# Reading a minibinder interface on a Fur-family regulator

The target is a Fur-family transcriptional regulator from Lactobacillaceae, and the sequence used may cover just one domain of it.

Target sequence: MDKSPIAIAVKILKANGYKITRQRQSLLELLAQSGDRYLELTELDRLMRLQFPKMSHNTIYRNVKEFAALGIVEENQNENDGKTEVKLDCNEQHAHHHHFICNQCGKVQELKMCPLSFFSDQLPGAEITGHHFELYGICAECAKKVHA

Starting design, a 65-residue minibinder: PPESVEGWSRDELEDELAYLLARFHPKGDPRYREAYRMGLSVLSSGDASEEMLRMMIEYMRAMLA

The site combines a helical surface of the target, including Ile8, Lys11, Ile12, Ala15, Asn16 and Leu70, with loops bearing Met1, Lys3, Gly71, Cys90 and His94. Every structure and binding outcome here is computed, and none has been measured.

Each variant carries one or more replacements in the binder and is compared with the parent, the best design up to that point.

## 1. L21Q/E34F/S44F

What happens when a leucine turns polar and two polar residues turn aromatic?

Result: The variant is predicted to bind worse and has no reliable pose. In the parent, Leu21 of helix 1 grazes target Ile12. On helix 2, Glu34 hydrogen-bonds to target His96 and His131, while Ser44 rests on target Ile8 and shares a backbone hydrogen bond with target Lys3. Phenylalanine cannot reproduce the glutamate's hydrogen bonds, but any of the three replacements could be responsible.

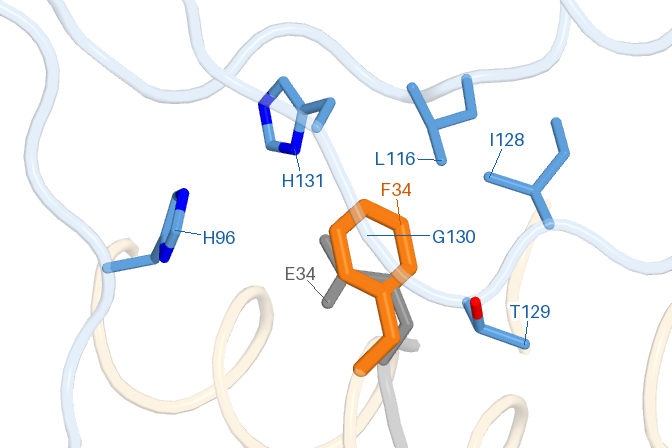
E34F near target His96, Thr129 and His131, with the old side chain in gray, the new one in orange and target residues in blue. Throughout, dashed lines are the polar contacts of just the one model drawn; the text goes by what most predictions agree on, which may be fewer bonds.

## 2. S45D/G46P/Y59H

How does the binder respond to two loop replacements and a smaller ring on helix 3?

Result: Predicted binding is far worse, with no trustworthy placement on the target. The parent's Ser45 lightly touches target Asp2, Lys3 and Lys112, and the backbone of Gly46 hydrogen-bonds to Asp2. Binder Tyr59 lies against target Leu116, Ser117 and Ser120. Proline restricts the backbone and lacks an amide hydrogen, so it may distort the loop, though its effect is not isolated.

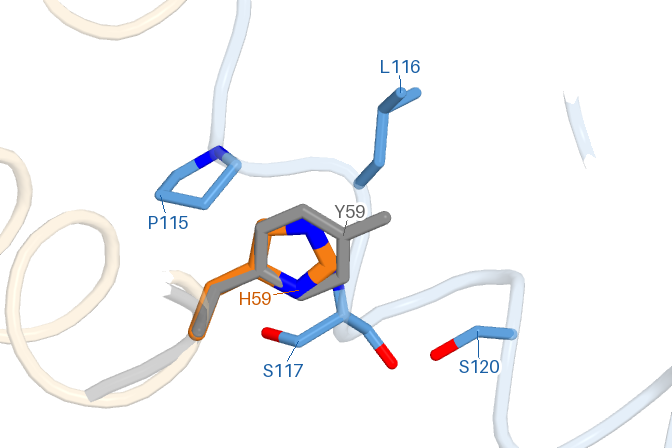
Y59H near target Leu116, Ser117 and Ser120, with the variant laid onto the parent's pose.

## 3. R37N/L40M/M52A

What comes of shortening two side chains and making a third more flexible?

Result: The variant is predicted to bind about as well as the parent, which is retained. On helix 2, Asn37 only brushes target His96, where arginine packed, while Met40 keeps leucine's contact with target Cys90 and also reaches Ile8. On helix 3, Ala52 gives up methionine's contact with target Pro115. Either these contacts matter little or the gains and losses cancel.

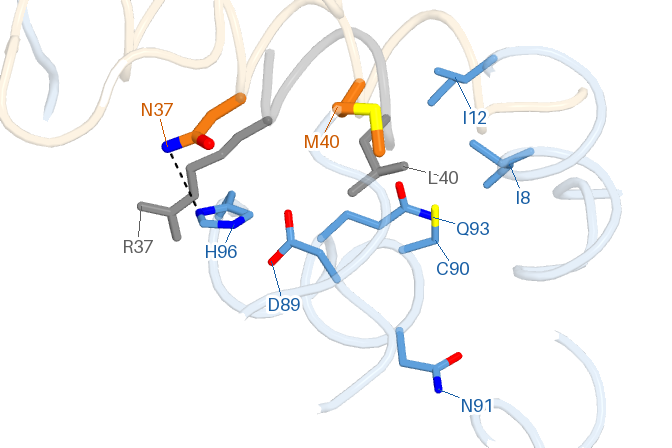
L40M and R37N with target Ile8, Cys90 and His96.

## 4. R31K/R37Y/S44F

What do a lysine and two aromatic rings do on helix 2?

Result: Predicted binding is essentially unchanged. Binder Lys31 meets target Glu127 as arginine did, and Tyr37 packs against target His94 instead of His96. Phe44 keeps the backbone bond to target Lys3 and spreads over Pro5, Ile8 and the Cys90 to Glu92 loop. Meanwhile, binder Leu43 and Gly46 lose their backbone bonds to the target. A ring can fit at position 44 in this company, but the wider contact brings no net gain.

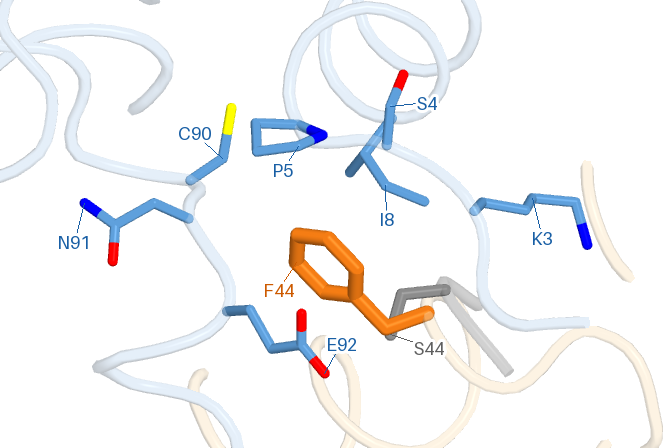
S44F among target Lys3, Pro5, Ile8, Cys90 and Glu92.

## 5. G46K

Does it matter if the loop glycine acquires a long, positive side chain?

Result: The variant is predicted to bind much as the parent does and is not kept. Lys46 lies against target Met1 and Asp2, replacing glycine's backbone bond to Asp2. Binder Leu43 gains contact with target Ile8, and binder His25 loses its hydrogen bond to target Asp89. The loop evidently does not require glycine here.

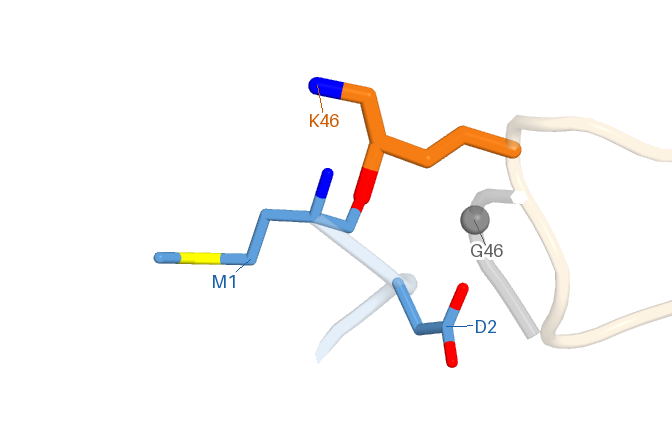
G46K beside target Met1 and Asp2.

## 6. Y59D

What follows when a small acid takes the place of the helix 3 tyrosine?

Result: There is no appreciable change in predicted binding. Asp59 still touches target Leu116 and Ser117 and loses Ser120, but its carboxylate suits Ser117, where hydrogen bonds form to both side chain and backbone. The aromatic ring appears dispensable, which suggests that its loss alone does not explain variant 2.

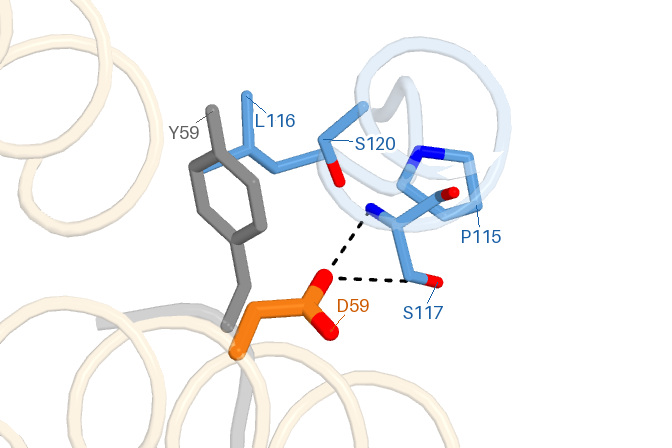
Y59D beside target Leu116, Ser117 and Ser120.

## 7. S44N

How does a somewhat larger polar residue fare at position 44 of helix 2?

Result: This variant is predicted to bind far worse, and its pose is uncertain. The parent's serine sits against target Ile8, with its backbone bonded to target Lys3. An amide may be hard to satisfy beside that nonpolar side chain. Size alone is an unlikely cause, since phenylalanine fits in variant 4.

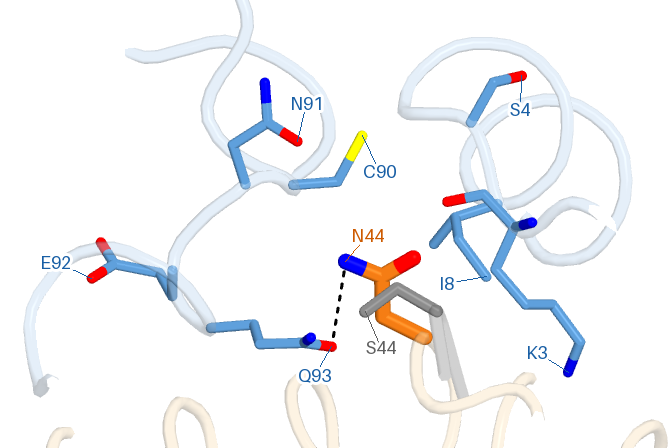
S44N near target Lys3, Ile8, Cys90 and Glu92.

## 8. Y36E/L40T/L43N

What if three large, mostly nonpolar residues on helix 2 become polar?

Result: The prediction is for far worse binding, without a dependable pose. In the parent, Tyr36 hydrogen-bonds to the backbone of target Gly71, Leu40 packs against target Cys90, and the backbone of Leu43 bonds to target Lys3. Removing so much hydrophobic surface could weaken the interface or the binder's own fold, and the three effects cannot be separated.

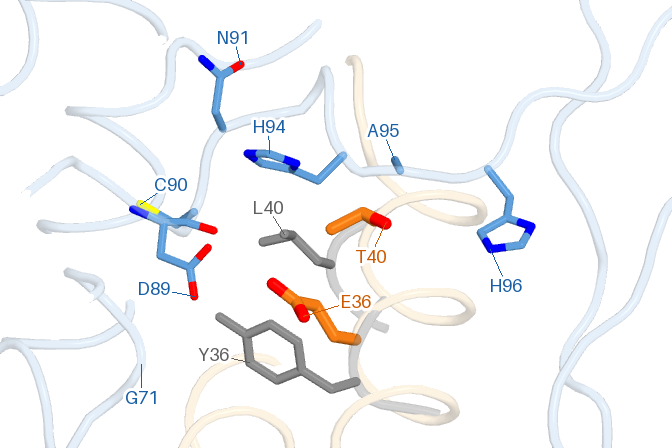
L40T and Y36E near target Gly71, Cys90 and His94, with the variant laid onto the parent's pose.

## 9. A18L/L40I/G46S

What is the effect of a larger residue on helix 1, a β-branched one on helix 2 and a serine in the loop?

Result: The variant is predicted to bind far worse and cannot be placed with confidence. The parent's Ala18 fits against target Lys11 and Ile12, where leucine may be too large. Isoleucine also changes the shape facing target Cys90, and serine alters the loop by target Asp2. Since positions 40 and 46 accept other residues, crowding at 18 is plausible but unproven.

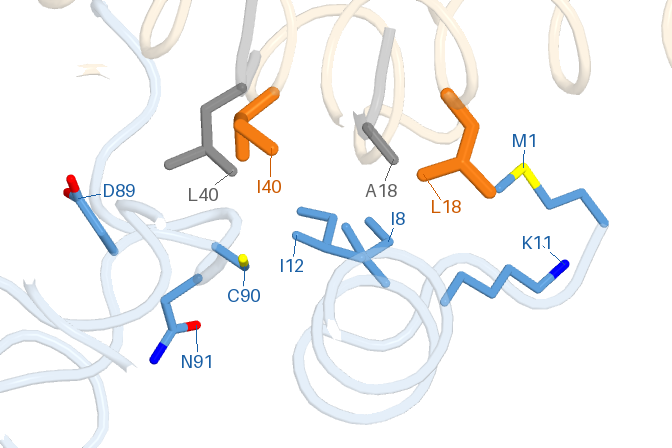
A18L and L40I near target Ile8, Lys11, Ile12 and Cys90.

## 10. S44T

Does one extra methyl group on binder Ser44 make a difference?

Result: Binding is predicted to be worse, and no firm pose emerges. Threonine keeps the hydroxyl, but branching next to the backbone may disturb the end of helix 2 as it approaches target Lys3 and Ile8. Together with variant 7, this shows that a chemically modest replacement can be costly here.

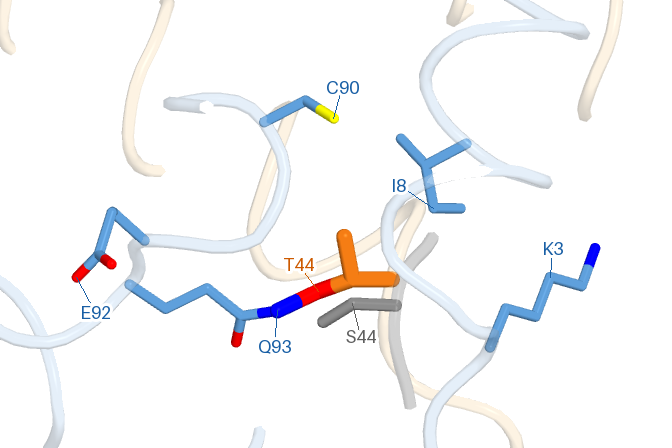
S44T near target Lys3, Ile8 and Glu92.

## 11. R31L/M38E/L43Y

How does helix 2 respond to losing a positive charge and gaining an acid and a ring?

Result: Far worse binding is predicted, with no credible pose. The parent's Arg31 touches target Glu127, Met38 packs against target Met113 and His131, and Leu43 bonds through its backbone to target Lys3. The helix becomes more negative and bulkier at position 43, but the parent's contacts do not single out a cause.

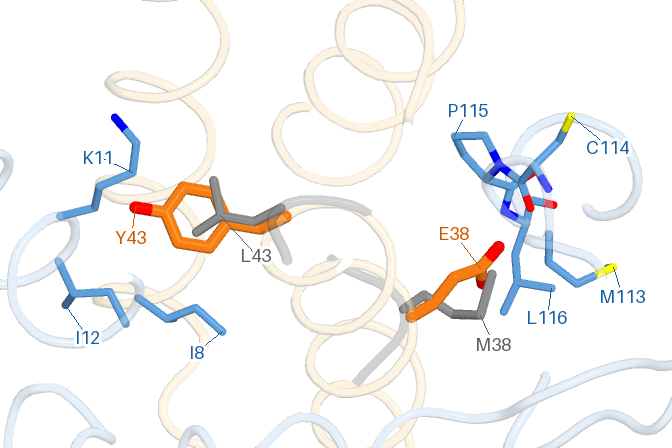
M38E and L43Y with target Ile8, Lys11, Met113 and Leu116, the variant laid onto the parent's pose.

## 12. E14V/Y19F/E34I

What happens when two glutamates become hydrophobic and a tyrosine loses its hydroxyl?

Result: The variant is predicted to bind far worse, and its position on the target is unresolved. Glu14 on the parent's helix 1 forms salt bridges with target Lys3 and Lys11, which valine cannot do. That is a likely cost. However, Ile34 also forfeits the side-chain bonds to target His96 and His131, and Phe19 alters a residue grazing target Ala15 and Asn16.

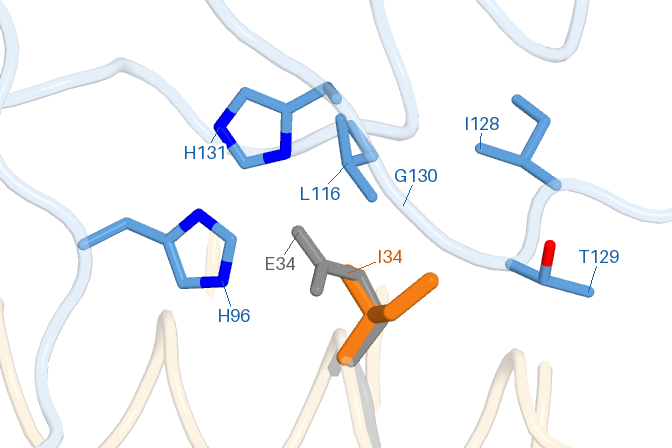
E34I near target His96, Thr129 and His131, with the variant laid onto the parent's pose.

## 13. A22Y/R31K/R37S

What comes of enlarging a helix 1 alanine while replacing two arginines on helix 2?

Result: Predicted binding becomes far worse, and no convincing pose is found. The parent's Ala22 packs against target Leu70, while Arg31 and Arg37 meet target Glu127 and His96. Lysine at 31 and other residues at 37 are tolerated in earlier variants, so suspicion falls on tyrosine crowding Leu70.

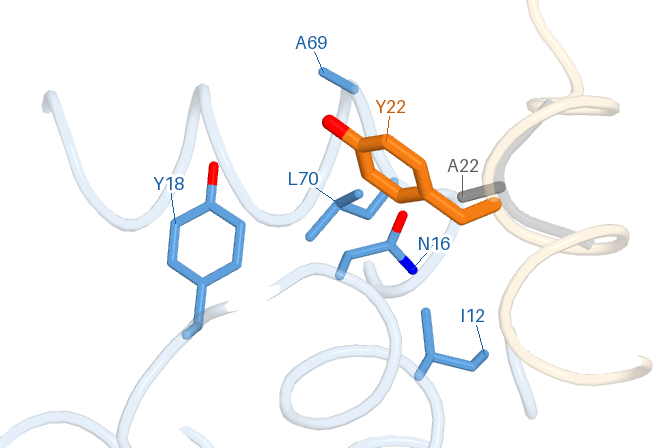
A22Y near target Ile12, Asn16 and Leu70, with the variant laid onto the parent's pose.

## 14. Y19A/M38R/S45D

How does the binder fare with one ring removed and two charges added?

Result: It is predicted to bind far worse, with its pose in doubt. In the parent, Tyr19 makes only glancing contact with target Ala15 and Asn16, Met38 rests on target Met113 and His131, and Ser45 skims target Asp2 and Lys3. Aspartate at 45 could repel Asp2, but it could also attract Lys3, so the contacts leave this outcome unexplained.

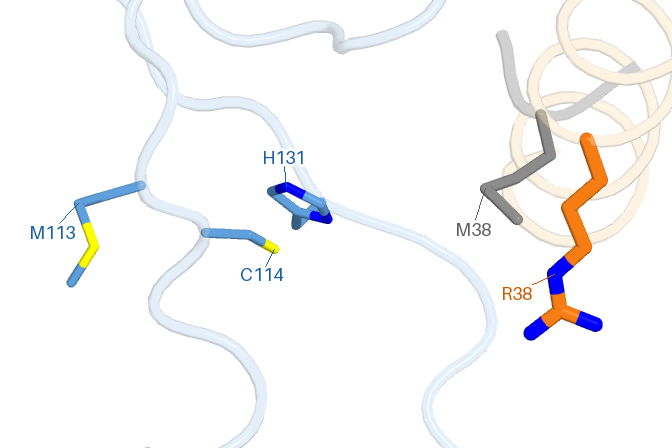
M38R near target Met113, Cys114 and His131.

## 15. E14H/L21I/A22H

What do two histidines and an isoleucine do on helix 1?

Result: The variant is predicted to bind far worse and lacks a reliable pose. Histidine is a poor substitute for the acid that pairs with target Lys3 and Lys11. Ile21 reshapes a light contact with target Ile12, and His22 puts a ring where alanine meets target Leu70. This echoes variants 12 and 13, again without isolating a cause.

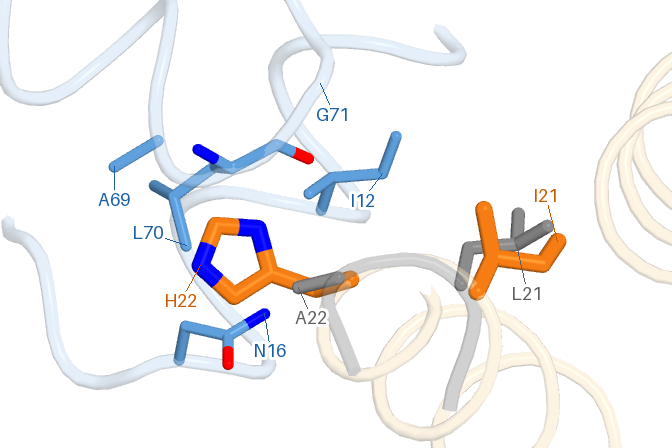
A22H and L21I near target Ile12, Asn16 and Leu70, with the variant laid onto the parent's pose.

## 16. D15T

What happens when a salt-bridging aspartate on helix 1 becomes threonine?

Result: The variant is predicted to bind better, and D15T is carried into the new parent. The salt bridge to target Lys11 disappears, and Thr15 packs against target Ala15 instead. Further along, binder His25 loses target Asp89 but gains packing on Ala69 and Leu70 and a hydrogen bond to the Ala69 backbone. A neutral, partly nonpolar side chain may seat the helix better, while binder Glu14 still supplies a charge for Lys11.

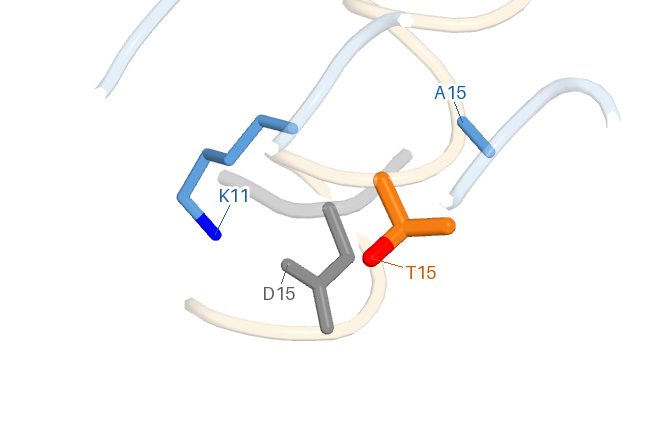
D15T beside target Lys11 and Ala15.

## 17. A22G/E34A/M38R

What follows from trimming two side chains and turning a methionine into arginine?

Result: Better binding is predicted, and all three replacements join the parent. Gly22 only grazes target Leu70 and its neighbours, where alanine packed. Ala34 keeps a faint touch on target Thr129 after glutamate's packing on Thr129 and Gly130, and Arg38 has no steady contact where methionine met target Leu116 and His131.

The gains lie along helix 1: the Ala18 backbone bonds to target Asn16, Tyr19 packs on target Ala15, and Leu21 packs on target Ile12, although Thr15 loses its contact with target Ala15. Glycine may let the helix settle closer, but credit belongs to the set. M38R also appears in variant 14, so its effect cannot be read from either combination alone.

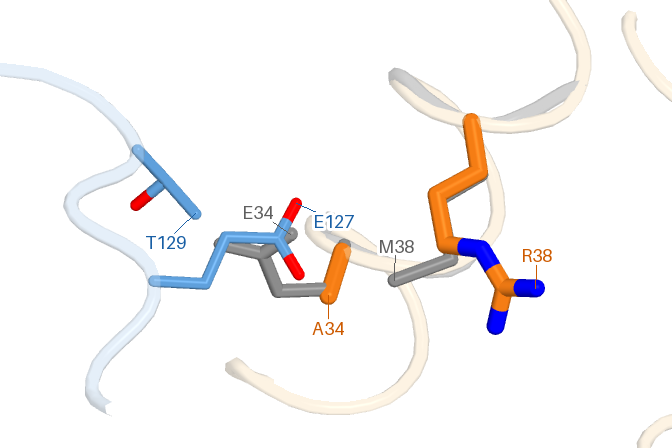
E34A and M38R near target Glu127 and Thr129, with the parent laid onto the new pose.

## 18. Y19A/H25F/G46K

What if helix 1 loses a tyrosine and trades histidine for phenylalanine, while the loop gains a lysine?

Result: This variant is predicted to bind better and becomes the parent, with a shifted pose. Ala19 keeps the contact with target Ala15 but loses the backbone bond to Asn16. His25 had bonded to the backbone of target Ala68 and touched Ala69, whereas Phe25 covers target Leu70 and Gly71, a surface suited to a nonpolar ring. Lys46 lies against target Lys3 in place of glycine's backbone bonds to Met1 and Asp2.

Binder Tyr36 gains packing on target Leu70, and Thr15 now hydrogen-bonds to target Lys11. Binder Glu14 loses its bridge to Lys11, and Ser44 its backbone bond to Lys3. G46K alone made little difference earlier, so aromatic packing around Leu70 is an attractive explanation, though H25F is never tested alone.

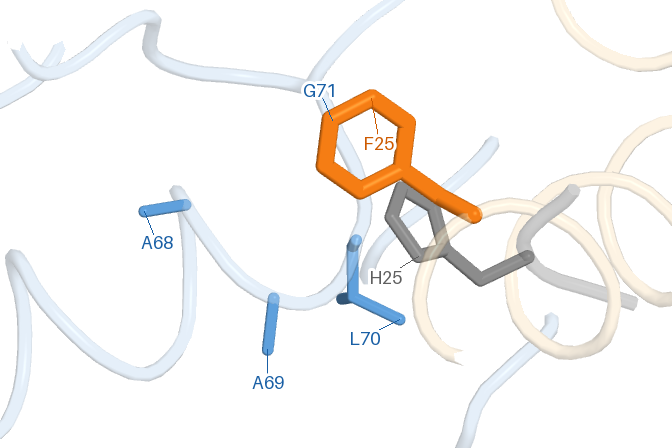
H25F beside target Ala68, Ala69, Leu70 and Gly71.

## 19. R10Q/S41A/S45D

What is the effect of neutralizing an arginine and replacing two serines?

Result: Predicted binding is worse, so the parent stays. Gln10 removes a positive charge near target Lys3 but makes no steady contact. Ala41 brushes target His94 instead of Glu92 and Ala95, and Asp45 still only skims target Lys3. Binder Leu43 loses its packing on target Met1, and Ser44 its packing on target Ile8, which may outweigh any relief of repulsion. All three variants containing S45D fare worse, though each carries other replacements.

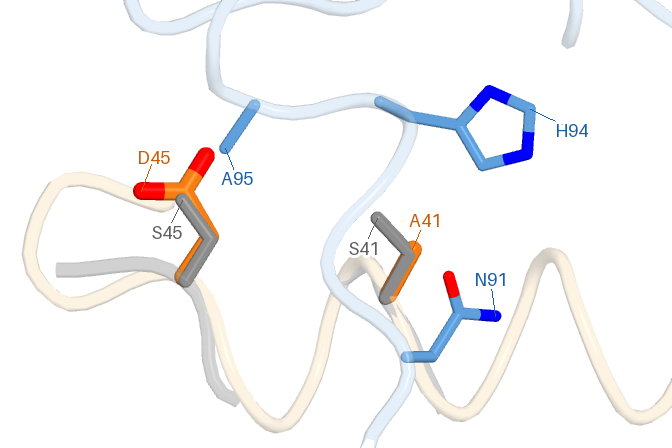
S41A and S45D near target Asn91, His94 and Ala95, with the parent laid onto the new pose.

## The final design

The best design is variant 18, which carries D15T/Y19A/A22G/H25F/E34A/M38R/G46K. It is predicted to bind far better than the starting design, and its modelled interface is confident.

Final sequence: PPESVEGWSRDELETELAALLGRFFPKGDPRYRAAYRRGLSVLSSKDASEEMLRMMIEYMRAMLA

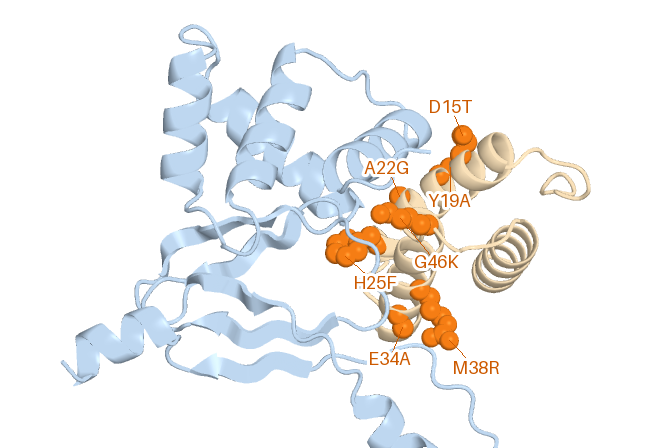
The final complex, with the target in pale blue, the binder in pale orange and side chains that differ from the start as orange spheres.

## What this target wants from a binder

The predictions favor a close-fitting helix 1. Small residues at binder positions 18, 19 and 22 face target Ile12, Ala15, Asn16 and Leu70, and Leu21 adds nonpolar contact with Ile12. Binder Phe25 and Tyr36 cover target Leu70 and Gly71, with the tyrosine also hydrogen-bonding to their backbone.

Near the target's lysines, the favored arrangement pairs binder Asp11 with Lys11 and binder Glu14 with Lys3, while position 15 does better as threonine than as another acid.

On helix 2, Arg37 and Leu40 meet target His94, Leu43 covers target Met1 and Ile8, and Ser44 fits against target Ile8 and Glu92. Position 37 tolerates several side chains, and the starting contacts of binder positions 34, 38, 52 and 59 appear dispensable.

The clearest replacements to avoid are asparagine and threonine at 44, each predicted to bind worse when tried alone on the starting design. Evidence from combinations also argues against bulk at 18 or 22, loss of the acid at 14, polar replacements across 36, 40 and 43, aspartate at 45 and proline at 46.